The target is a GDP-mannose pyrophosphatase from Spirochaetota, possibly a single domain of the enzyme, with the sequence: MKDKNKIWDIRSKKQILKKKIFSVNEMDCYLPSKNINNVFYSLDLYDWVNIFAINENNDAILVRQHRIGSNVVTIEVPAGAIEHNEDPKLAAKRELLEETGYSTDEIELIKKIRVNPAIQSNFCYFFLARNCKPSLEVHFDETEEIELVMEPIESVFEKIWDDYIDNSLALMAVLLAKEKILNSEDFKKFCR

The starting design is a helical minibinder of 63 residues: SIAEQMRKFAEIMIKEYSDYYGLSKEELKELLPEALKIKEEKGNMTFSQLVDVYMKLIGKAAQ

Modelled complex:
């Protein structure tokens, strides 16, 4: 937007709540084009990773877990917060290993995307991880119940329109991975 | 056990990922007993919570 009079001036910003995984800001703002004041709120969160991970049998490595925010059990991709000063690719490898016990050196960033810029300051980094192999036997207790779901990638792609995966970030990871795979060398062999 | 799982997790982290944390492999190895001590002192802890403890120790040491 080239007309700066249509951009809110942030006159003050204060943290009004701080919790372990997020904080809340209150901002006194001014819009020059209309000469009006308003109070806005925003959330600061860690940046996140989401990993579309494929094992040696061409299955997607998915996770099923209870999500307290919506109080539902959902099927998702392996995901987590990027720790302070942690490289996003390293965070993706760490979360994949931590949640599934799988690892790989064939991992690439597909896209960095703002999660919800209307109210959130954070990004999500979407990765495609290929040829994932089991490296760690993972045992869970009652407070961290994660169930692995191995699903052929073709089946996951066909279920995009179902309610199979209805977490927006997980679904984005599936869609981005599908687009990346469709541009593979095998796909190029069928191009006219 | 969680402690055994954590030791194996740390071995993989140190072998494959140490260069990204700004610490030597030996420095990363030395932080693991400290994380396990915190687990002992605080009682029951999930694997994810123990990984979080280790990552916080790494972040502090890398300053």
């Amino acid at each position: 937007m080239k007309d700066k009079n249509k951009i809110w001036d942030i006159r003050s910003k204060k943290q009004i709540l701080k919790k372990k995984i997020f904080s809340v800001n209150e901002m006194d703002c001014y819009l020059p084009s209309k000469n009006i004041n308003n109070v806005f709120y925003s959330l600061d969160l860690y940046d996140w990773v989401n990993i579309f991970a494929i094992n040696e049998n061409n299955d997607a490595i998915l996770v099923r877990q209870h999500r307290i925010g919506s109080n539902v059990v959902t099927i998702e991709v392996p995901a987590g917060a990027i720790e302070h000063n942690e490289d996003p690719k390293l965070a993706a490898k760490r979360e994949l290993l931590e949640e599934t016990g799988y690892s790989t050196d064939e991992i690439e960033l597909i896209k960095k995307i703002r999660v919800n810029p209307a109210i959130q300051s954070n990004f999500c980094y979407f990765f495609l991880a290929r040829n994932c192999k089991p490296s760690l036997e993972v045992h869970f207790d009652e407070t961290e119940e994660i169930e692995l779901v191995m699903e052929p990638i073709e089946s996951v792609f066909e279920k995009i329109w179902d309610d199979y995966i209805d977490n927006s970030l997980a679904l984005m990871a599936v869609l981005l991975a599908k687009e990346k795979i469709l541009n593979s060398e095998d796909f190029k062999k069928f191009c006219r | 056990s969680i402690a055994e799982q954590m030791r194996k997790f740390a071995e993989i982290m140190i072998k494959e990922y140490s260069d990204y944390y700004g610490l030597s492999k030996e420095e990363l190895k030395e932080l693991l007993p400290e994380a396990l001590k915190i687990k002992e002192e605080k009682g029951n802890m999930t694997f994810s919570q123990l990984v979080d403890v280790y990552m916080k120790l790494i972040g502090k040491a890398a300053q």

The site centres on a target helix that presents the hydrophobic L90 and L97 among the charged K93, R94 and E98. It is flanked by an acidic loop running from E83 to D87 and by a loop carrying S135, L136, V138 and H139. Helix 1 of the starting binder spans this surface, with Q5 at the H139 loop, F9, I12 and M13 around target L97 and R94, and Y17, Y20 and Y21 around target L90. Helix 3 contributes F47, V51 and M55. Binder E16 and D52 lie near like charges, target D105 and E83 respectively.

All structures and binding outcomes here are predictions from modelled interfaces, not measurements.

## Mutant 1: I2H, Q5L and M55R

Relative to the starting design, I2H, Q5L and M55R together make a poorer predicted binder. The mutant cannot be placed reliably on the target, so only the old contacts offer clues. Binder I2 grazes target D141, Q5 rests on V138 and hydrogen-bonds to the H139 backbone, and M55 lies against E83 and R94. Leucine cannot supply that hydrogen bond, and arginine might be repelled by target R94, but the effects cannot be separated. The starting design is retained.

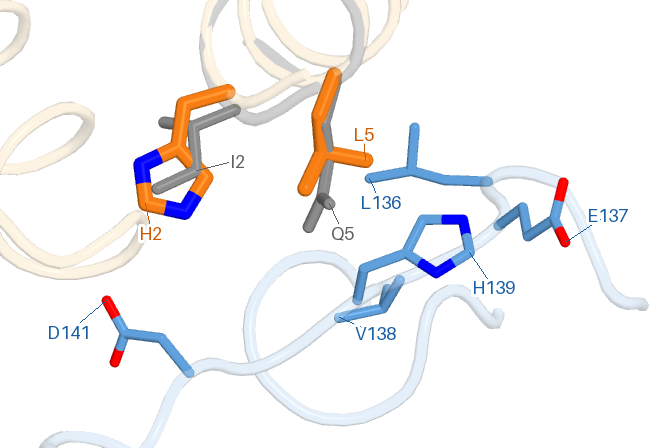
Q5L and I2H, laid onto the earlier pose near target L136 to H139 and D141, with old side chains in gray, new ones in orange and target residues in blue. In every panel, a dashed line is a polar contact in that particular model; the description keeps to bonds found in a majority of the models.

## Mutant 2: Y21F

Y21F raises the predicted affinity. The helix 1 tyrosine touches target E86 and L90 and hydrogen-bonds to E86, whereas phenylalanine keeps only L90. Elsewhere, binder M13 gains target L97 and M55 loses E83. The hydroxyl thus appears dispensable, perhaps because its bond does not repay the cost of removing water from the polar groups. Y21F is carried forward.

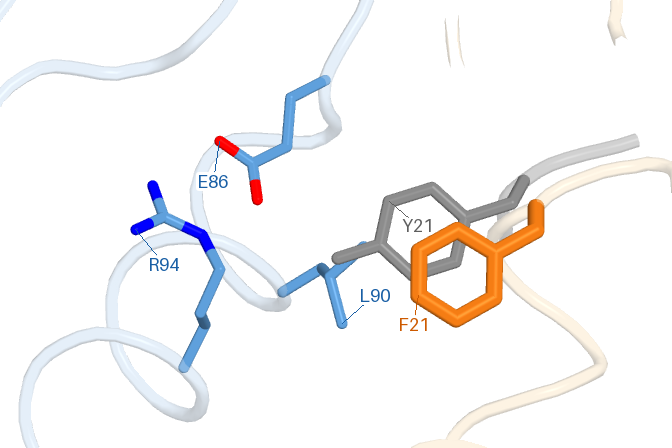
Y21F beside target E86, L90 and R94.

## Mutant 3: Y20H and V51I

The Y20H/V51I mutant is predicted to bind more avidly than the best design so far. In helix 1, the smaller histidine retains the tyrosine's contact with target L90 but gives up D87. In helix 3, isoleucine sits against target E98 as valine does.

The surrounding interface also shifts. Binder E16 forms a salt bridge with target K93, K8 reaches L136 and F9 reaches R94, while binder I12, Y17 and F21 part from L136, K93 and L90 respectively. The gain may come from this resettling, and neither mutation can be credited alone. Both are kept.

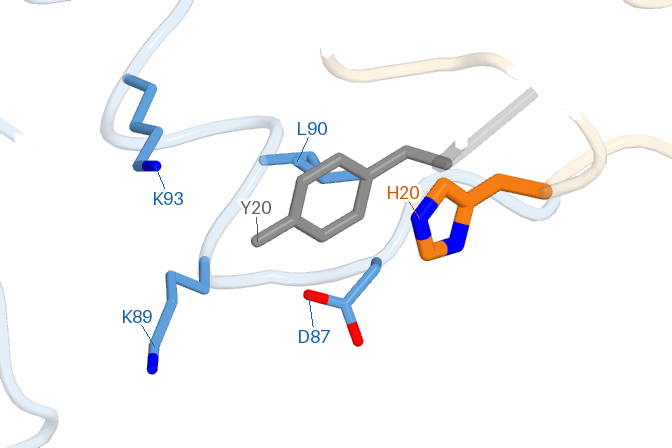
Y20H among target D87, K89, L90 and K93.

## Mutant 4: I12Y and F21W

The effect of I12Y with F21W is a large reduction in predicted binding. Both enlarge side chains in helix 1. Binder I12 fits against target L97 and S135, while tyrosine keeps L97 and trades S135 for S103. Binder F21, which by now lies against target N85 and E86, becomes a tryptophan touching only E86. Excess bulk is a plausible cause, although these modest contact changes do not explain so large a loss. Neither mutation is kept.

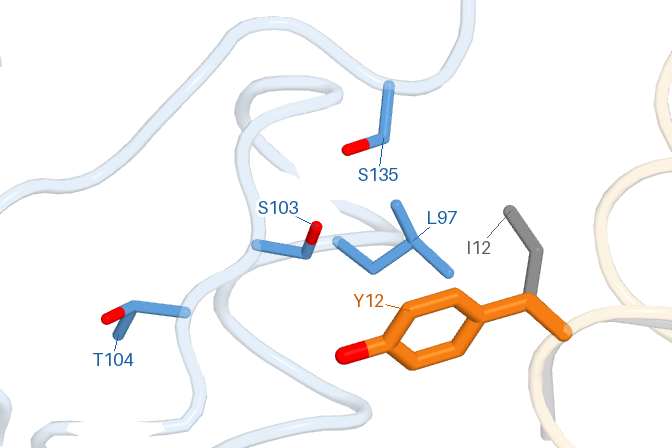
I12Y with target L97, S103, T104 and S135.

## Mutant 5: Q5R

Following Q5R, the binder is expected to bind far more weakly. The glutamine, near the start of helix 1, hydrogen-bonds to the backbone of target H139, and the arginine mutant yields no dependable model of the complex. A longer, charged side chain may fit poorly against this loop, even with acidic residues nearby. Q5 stays.

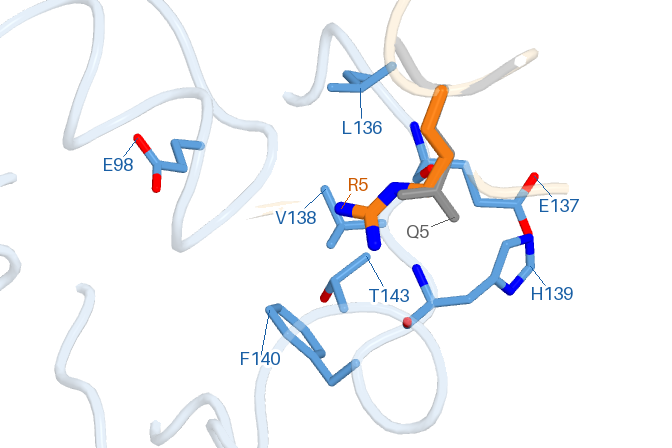
Q5R, superimposed on the earlier pose, with target E98, L136 to F140 and T143.

## Mutant 6: E16D

Relative to the best design so far, E16D makes a poorer predicted binder. Shortening this helix 1 side chain by a methylene removes its salt bridge to target K93 while leaving its charge near D105. Binder Q5 also loses its hydrogen bond to target H139, and Y17 loses its packing against E86 and its hydrogen bond to R94, although T46 gains contact with D141. In this background, aspartate seems to retain the repulsion without the compensating attraction. The design is left unchanged.

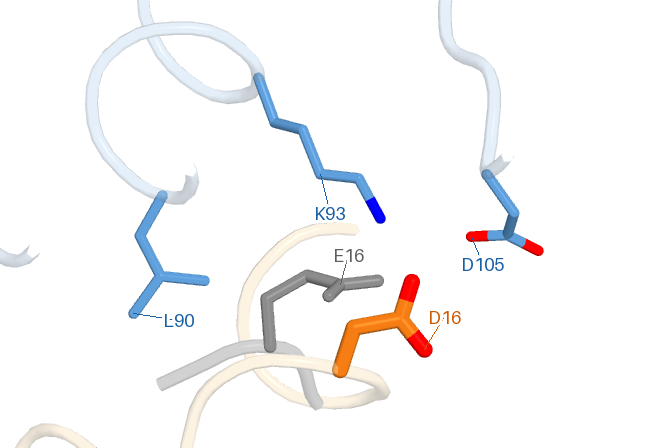
E16D near target L90, K93 and D105.

## Mutant 7: I12Q and K56W

Together, I12Q and K56W sharply lower the predicted affinity, and the binder's position becomes uncertain. Glutamine puts a polar amide where binder I12 meets target L97 and S135. In helix 3, tryptophan removes a positive charge close to the target's K20 but adds a bulky ring. Lost hydrophobic packing or crowding could outweigh any relief of repulsion. Both mutations are dropped.

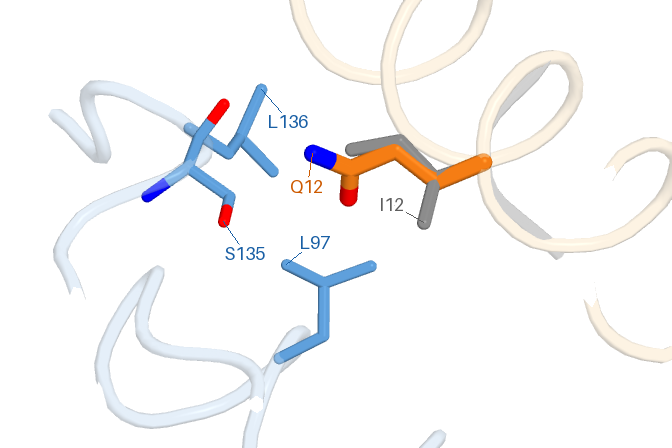
I12Q, placed on the earlier pose, beside target L97, S135 and L136.

## Mutant 8: E16D, Y17L and G59S

The E16D/Y17L/G59S mutant is predicted to bind far more avidly than the best design so far. Binder G59 in helix 3 has no stable partner, whereas serine rests against target H84 and hydrogen-bonds to its backbone and to N85. In helix 1, leucine gives up the hydrogen bonds of Y17 to target E86 and R94 and keeps only the hydrophobic contact with L90. Binder D16, still near target D105, now both touches K93 and forms the salt bridge with it.

Binder M13, F21 and I51 also gain contact with target K93, L90 and R94 respectively. F21 leaves E86, M55 leaves E83, and K56 is no longer close to the target's K20.

Aspartate can therefore reach K93, although it fails to in mutant 6. One reading is that the smaller L17 lets helix 1 settle differently while S59 secures the loop, but their shares are not isolated. All three mutations are carried forward.

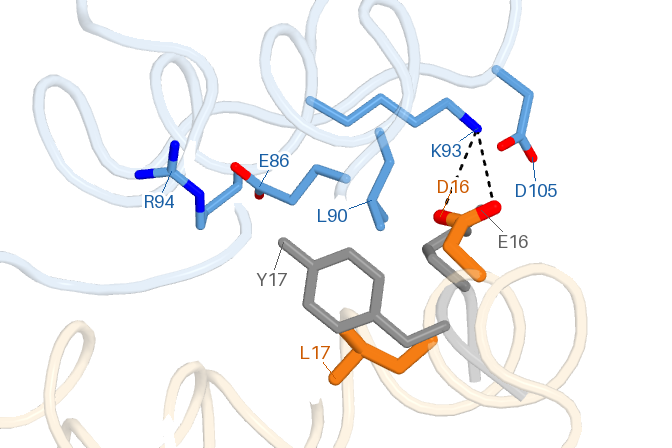
E16D and Y17L with target E86, L90, K93, R94 and D105.

## Mutant 9: Q5R and K56A

What Q5R with K56A does to predicted binding is reduce it greatly. In the best design so far, binder Q5 lies against target H139 and K56 against H84, on opposite flanks of the site. The mutant's own contacts cannot be assigned with confidence. Alanine would remove most of the side chain that meets H84, but mutant 5 suggests that Q5R could suffice for the loss. Neither is adopted.

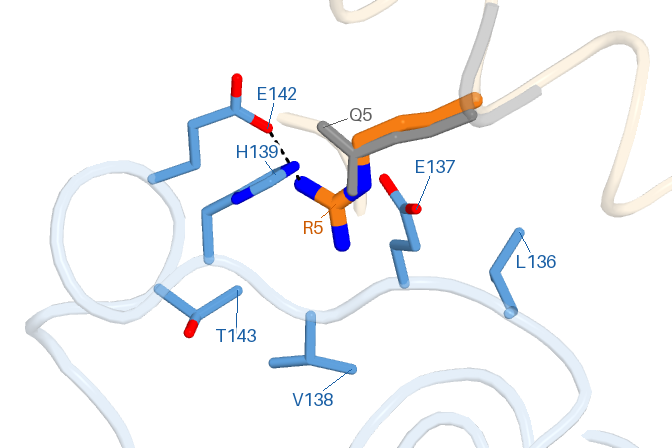
Q5R near target L136 to H139, E142 and T143.

## Mutant 10: Q5R and K29R

Following Q5R and K29R, the binder is expected to bind more weakly. Here R5 has a defined position, leaving target H139 to lie against L136 and hydrogen-bond to the E137 backbone. Binder F9 gains target L136, and M55 loses E86. Arginine can thus be accommodated, but its new contacts apparently do not compensate for the old. Position 29, in helix 2, has no lasting target contact as either residue, so the contacts do not explain why this loss is milder than the earlier ones with Q5R. Both mutations are set aside.

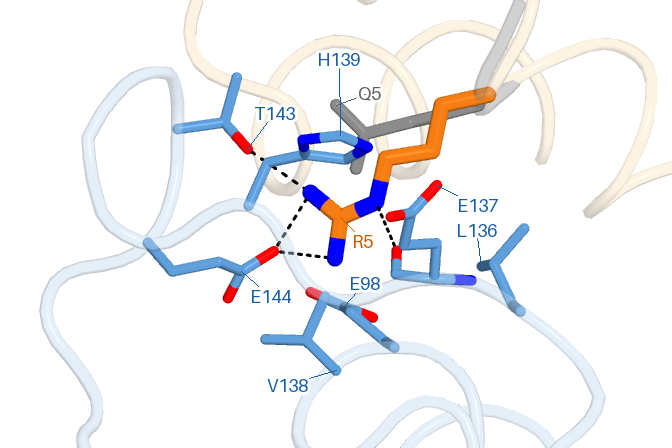
Q5R with target E98, L136 to H139, T143 and E144.

## Mutant 11: D52G and Q63S

Compared with the best design so far, D52G and Q63S make a poorer predicted binder. D52 in helix 3 sits near the like charge of target E83 but also hydrogen-bonds to H84, while the binder's terminal Q63 only brushes N85. Neither replacement holds a contact. Binder M55 and K56 lose H84 as well, and F21 loses N85. The hold on this loop may matter more than the repulsion, and glycine may also loosen the helix. The pair is discarded.

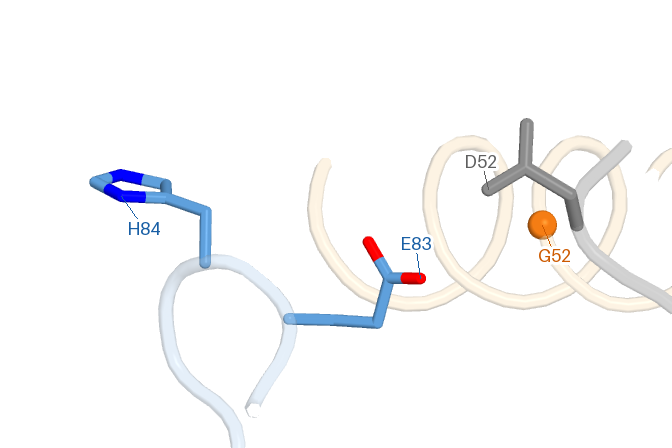
D52G beside target E83 and H84.

## Mutant 12: K8R, F9Y and H20R

K8R, F9Y and H20R together lower the predicted affinity steeply, leaving no trustworthy bound arrangement. All three alter contacts of helix 1. K8 meets target L136, F9 covers R94 and L97, and H20 nestles among E86, D87 and L90 while hydrogen-bonding to the N85 backbone. A hydroxyl may be costly to bury at position 9, and arginine may not reproduce the compact fit of histidine, but the cause is unresolved. None is kept.

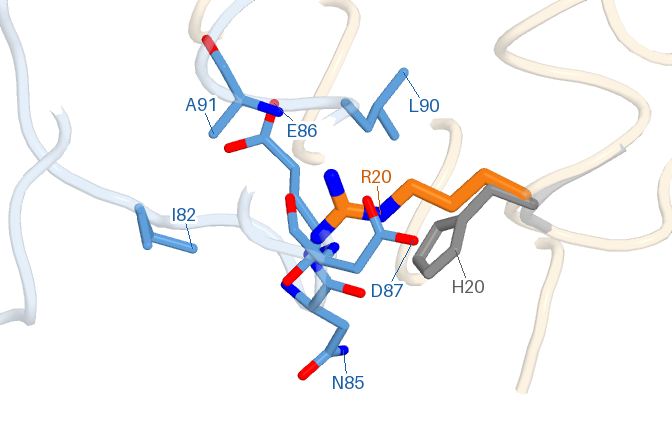
H20R, overlaid on the earlier pose, with target N85, E86, D87 and L90.

## Mutant 13: K8E and K56Y

The K8E/K56Y mutant is predicted to bind far less avidly than the best design so far, and its placement is unreliable. Binder K8 and K56 lie against target L136 and H84, a reminder that lysine offers a long aliphatic chain as well as a charge. Glutamate shortens that chain and brings negative charge toward a loop containing target E137, while a rigid tyrosine might crowd H84. Either could contribute, and both lysines stay.

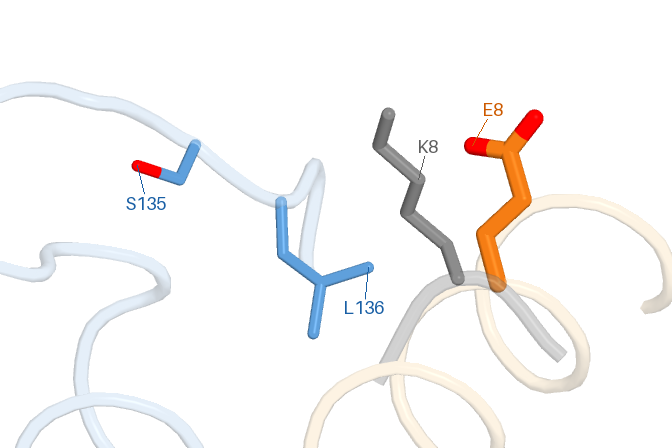
K8E, laid onto the earlier pose, beside target S135 and L136.

## Mutant 14: F21T, F47Y and K56R

The effect of F21T, F47Y and K56R is a large fall in predicted binding, with no well-defined complex. Threonine offers much less nonpolar surface than binder F21, which covers target N85 and L90. In helix 3, F47Y adds a hydroxyl to a ring lying against target L136, and K56R puts a broader charged group by H84. Disturbed packing is a reasonable inference, though it cannot be traced to one position. All three are dropped.

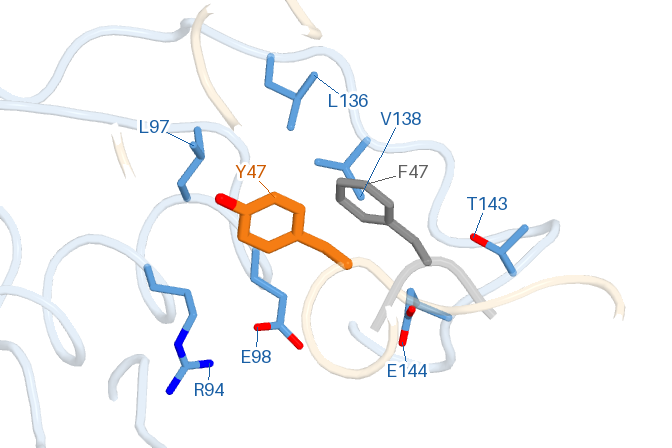
F47Y, superimposed on the earlier pose, with target R94, L97, E98, L136 and V138.

## Mutant 15: Q5R

Following Q5R alone, now in the background of mutant 8, the binder is expected to bind far more weakly. Binder Q5 rests against target H139, and the mutant again has no reliable placement. Since the glutamine lacks its earlier hydrogen bond in this background, the penalty more likely reflects the size or charge of arginine than the loss of that bond alone. Q5 is retained.

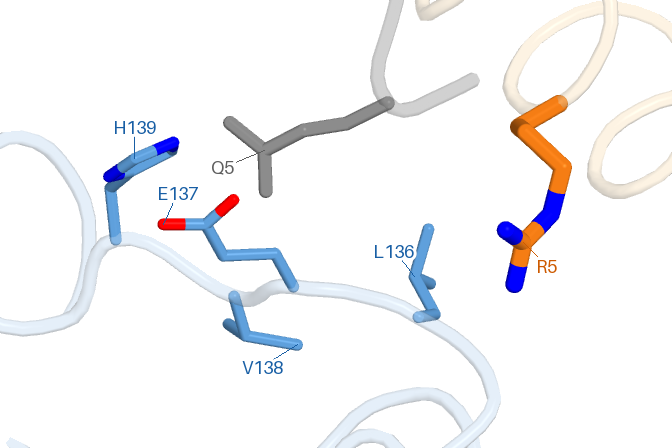
Q5R, placed on the earlier pose, beside target L136, E137, V138 and H139.

## The final design and what the target favors

The best design overall is mutant 8, which carries E16D, Y17L, Y20H, Y21F, V51I and G59S and is predicted to bind far better than the start: SIAEQMRKFAEIMIKDLSDHFGLSKEELKELLPEALKIKEEKGNMTFSQLIDVYMKLISKAAQ

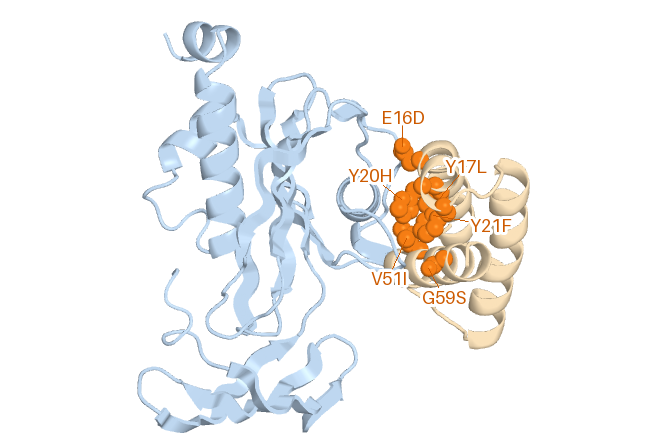
The final complex, with the target in pale blue, the binder in pale orange and the side chains that differ from the start as orange spheres.

The predictions favor a hydrophobic binder face over the target helix. Binder F9, I12 and M13 gather around target L97, L17 and F21 cover L90, and I51 and M55 lie along R94, while K8 and F47 meet L136 in the adjoining loop. The clearest single preference on this face is for phenylalanine over tyrosine at position 21. An acid at position 16 appears useful when it can pair with target K93, which for aspartate depends on the accompanying mutations.

At the flanks, the predictions favor polar side chains that fit the loops. Binder H20, D52 and S59 hydrogen-bond to target H84 or N85, K56 rests against H84, and Q5 meets H139 at the other end. Between the flanks, binder S48 hydrogen-bonds to target E98.

The change most consistently disfavored is arginine at binder position 5. Predicted binding also falls with tyrosine or glutamine at 12, tryptophan or threonine at 21, glycine at 52, and every replacement tried for K8 or K56, although these occur only in combinations and are individually less certain. Despite the acidic loops, no mutant that adds arginine improves the prediction, which suggests that this site rewards close packing and well-placed hydrogen bonds more than added positive charge.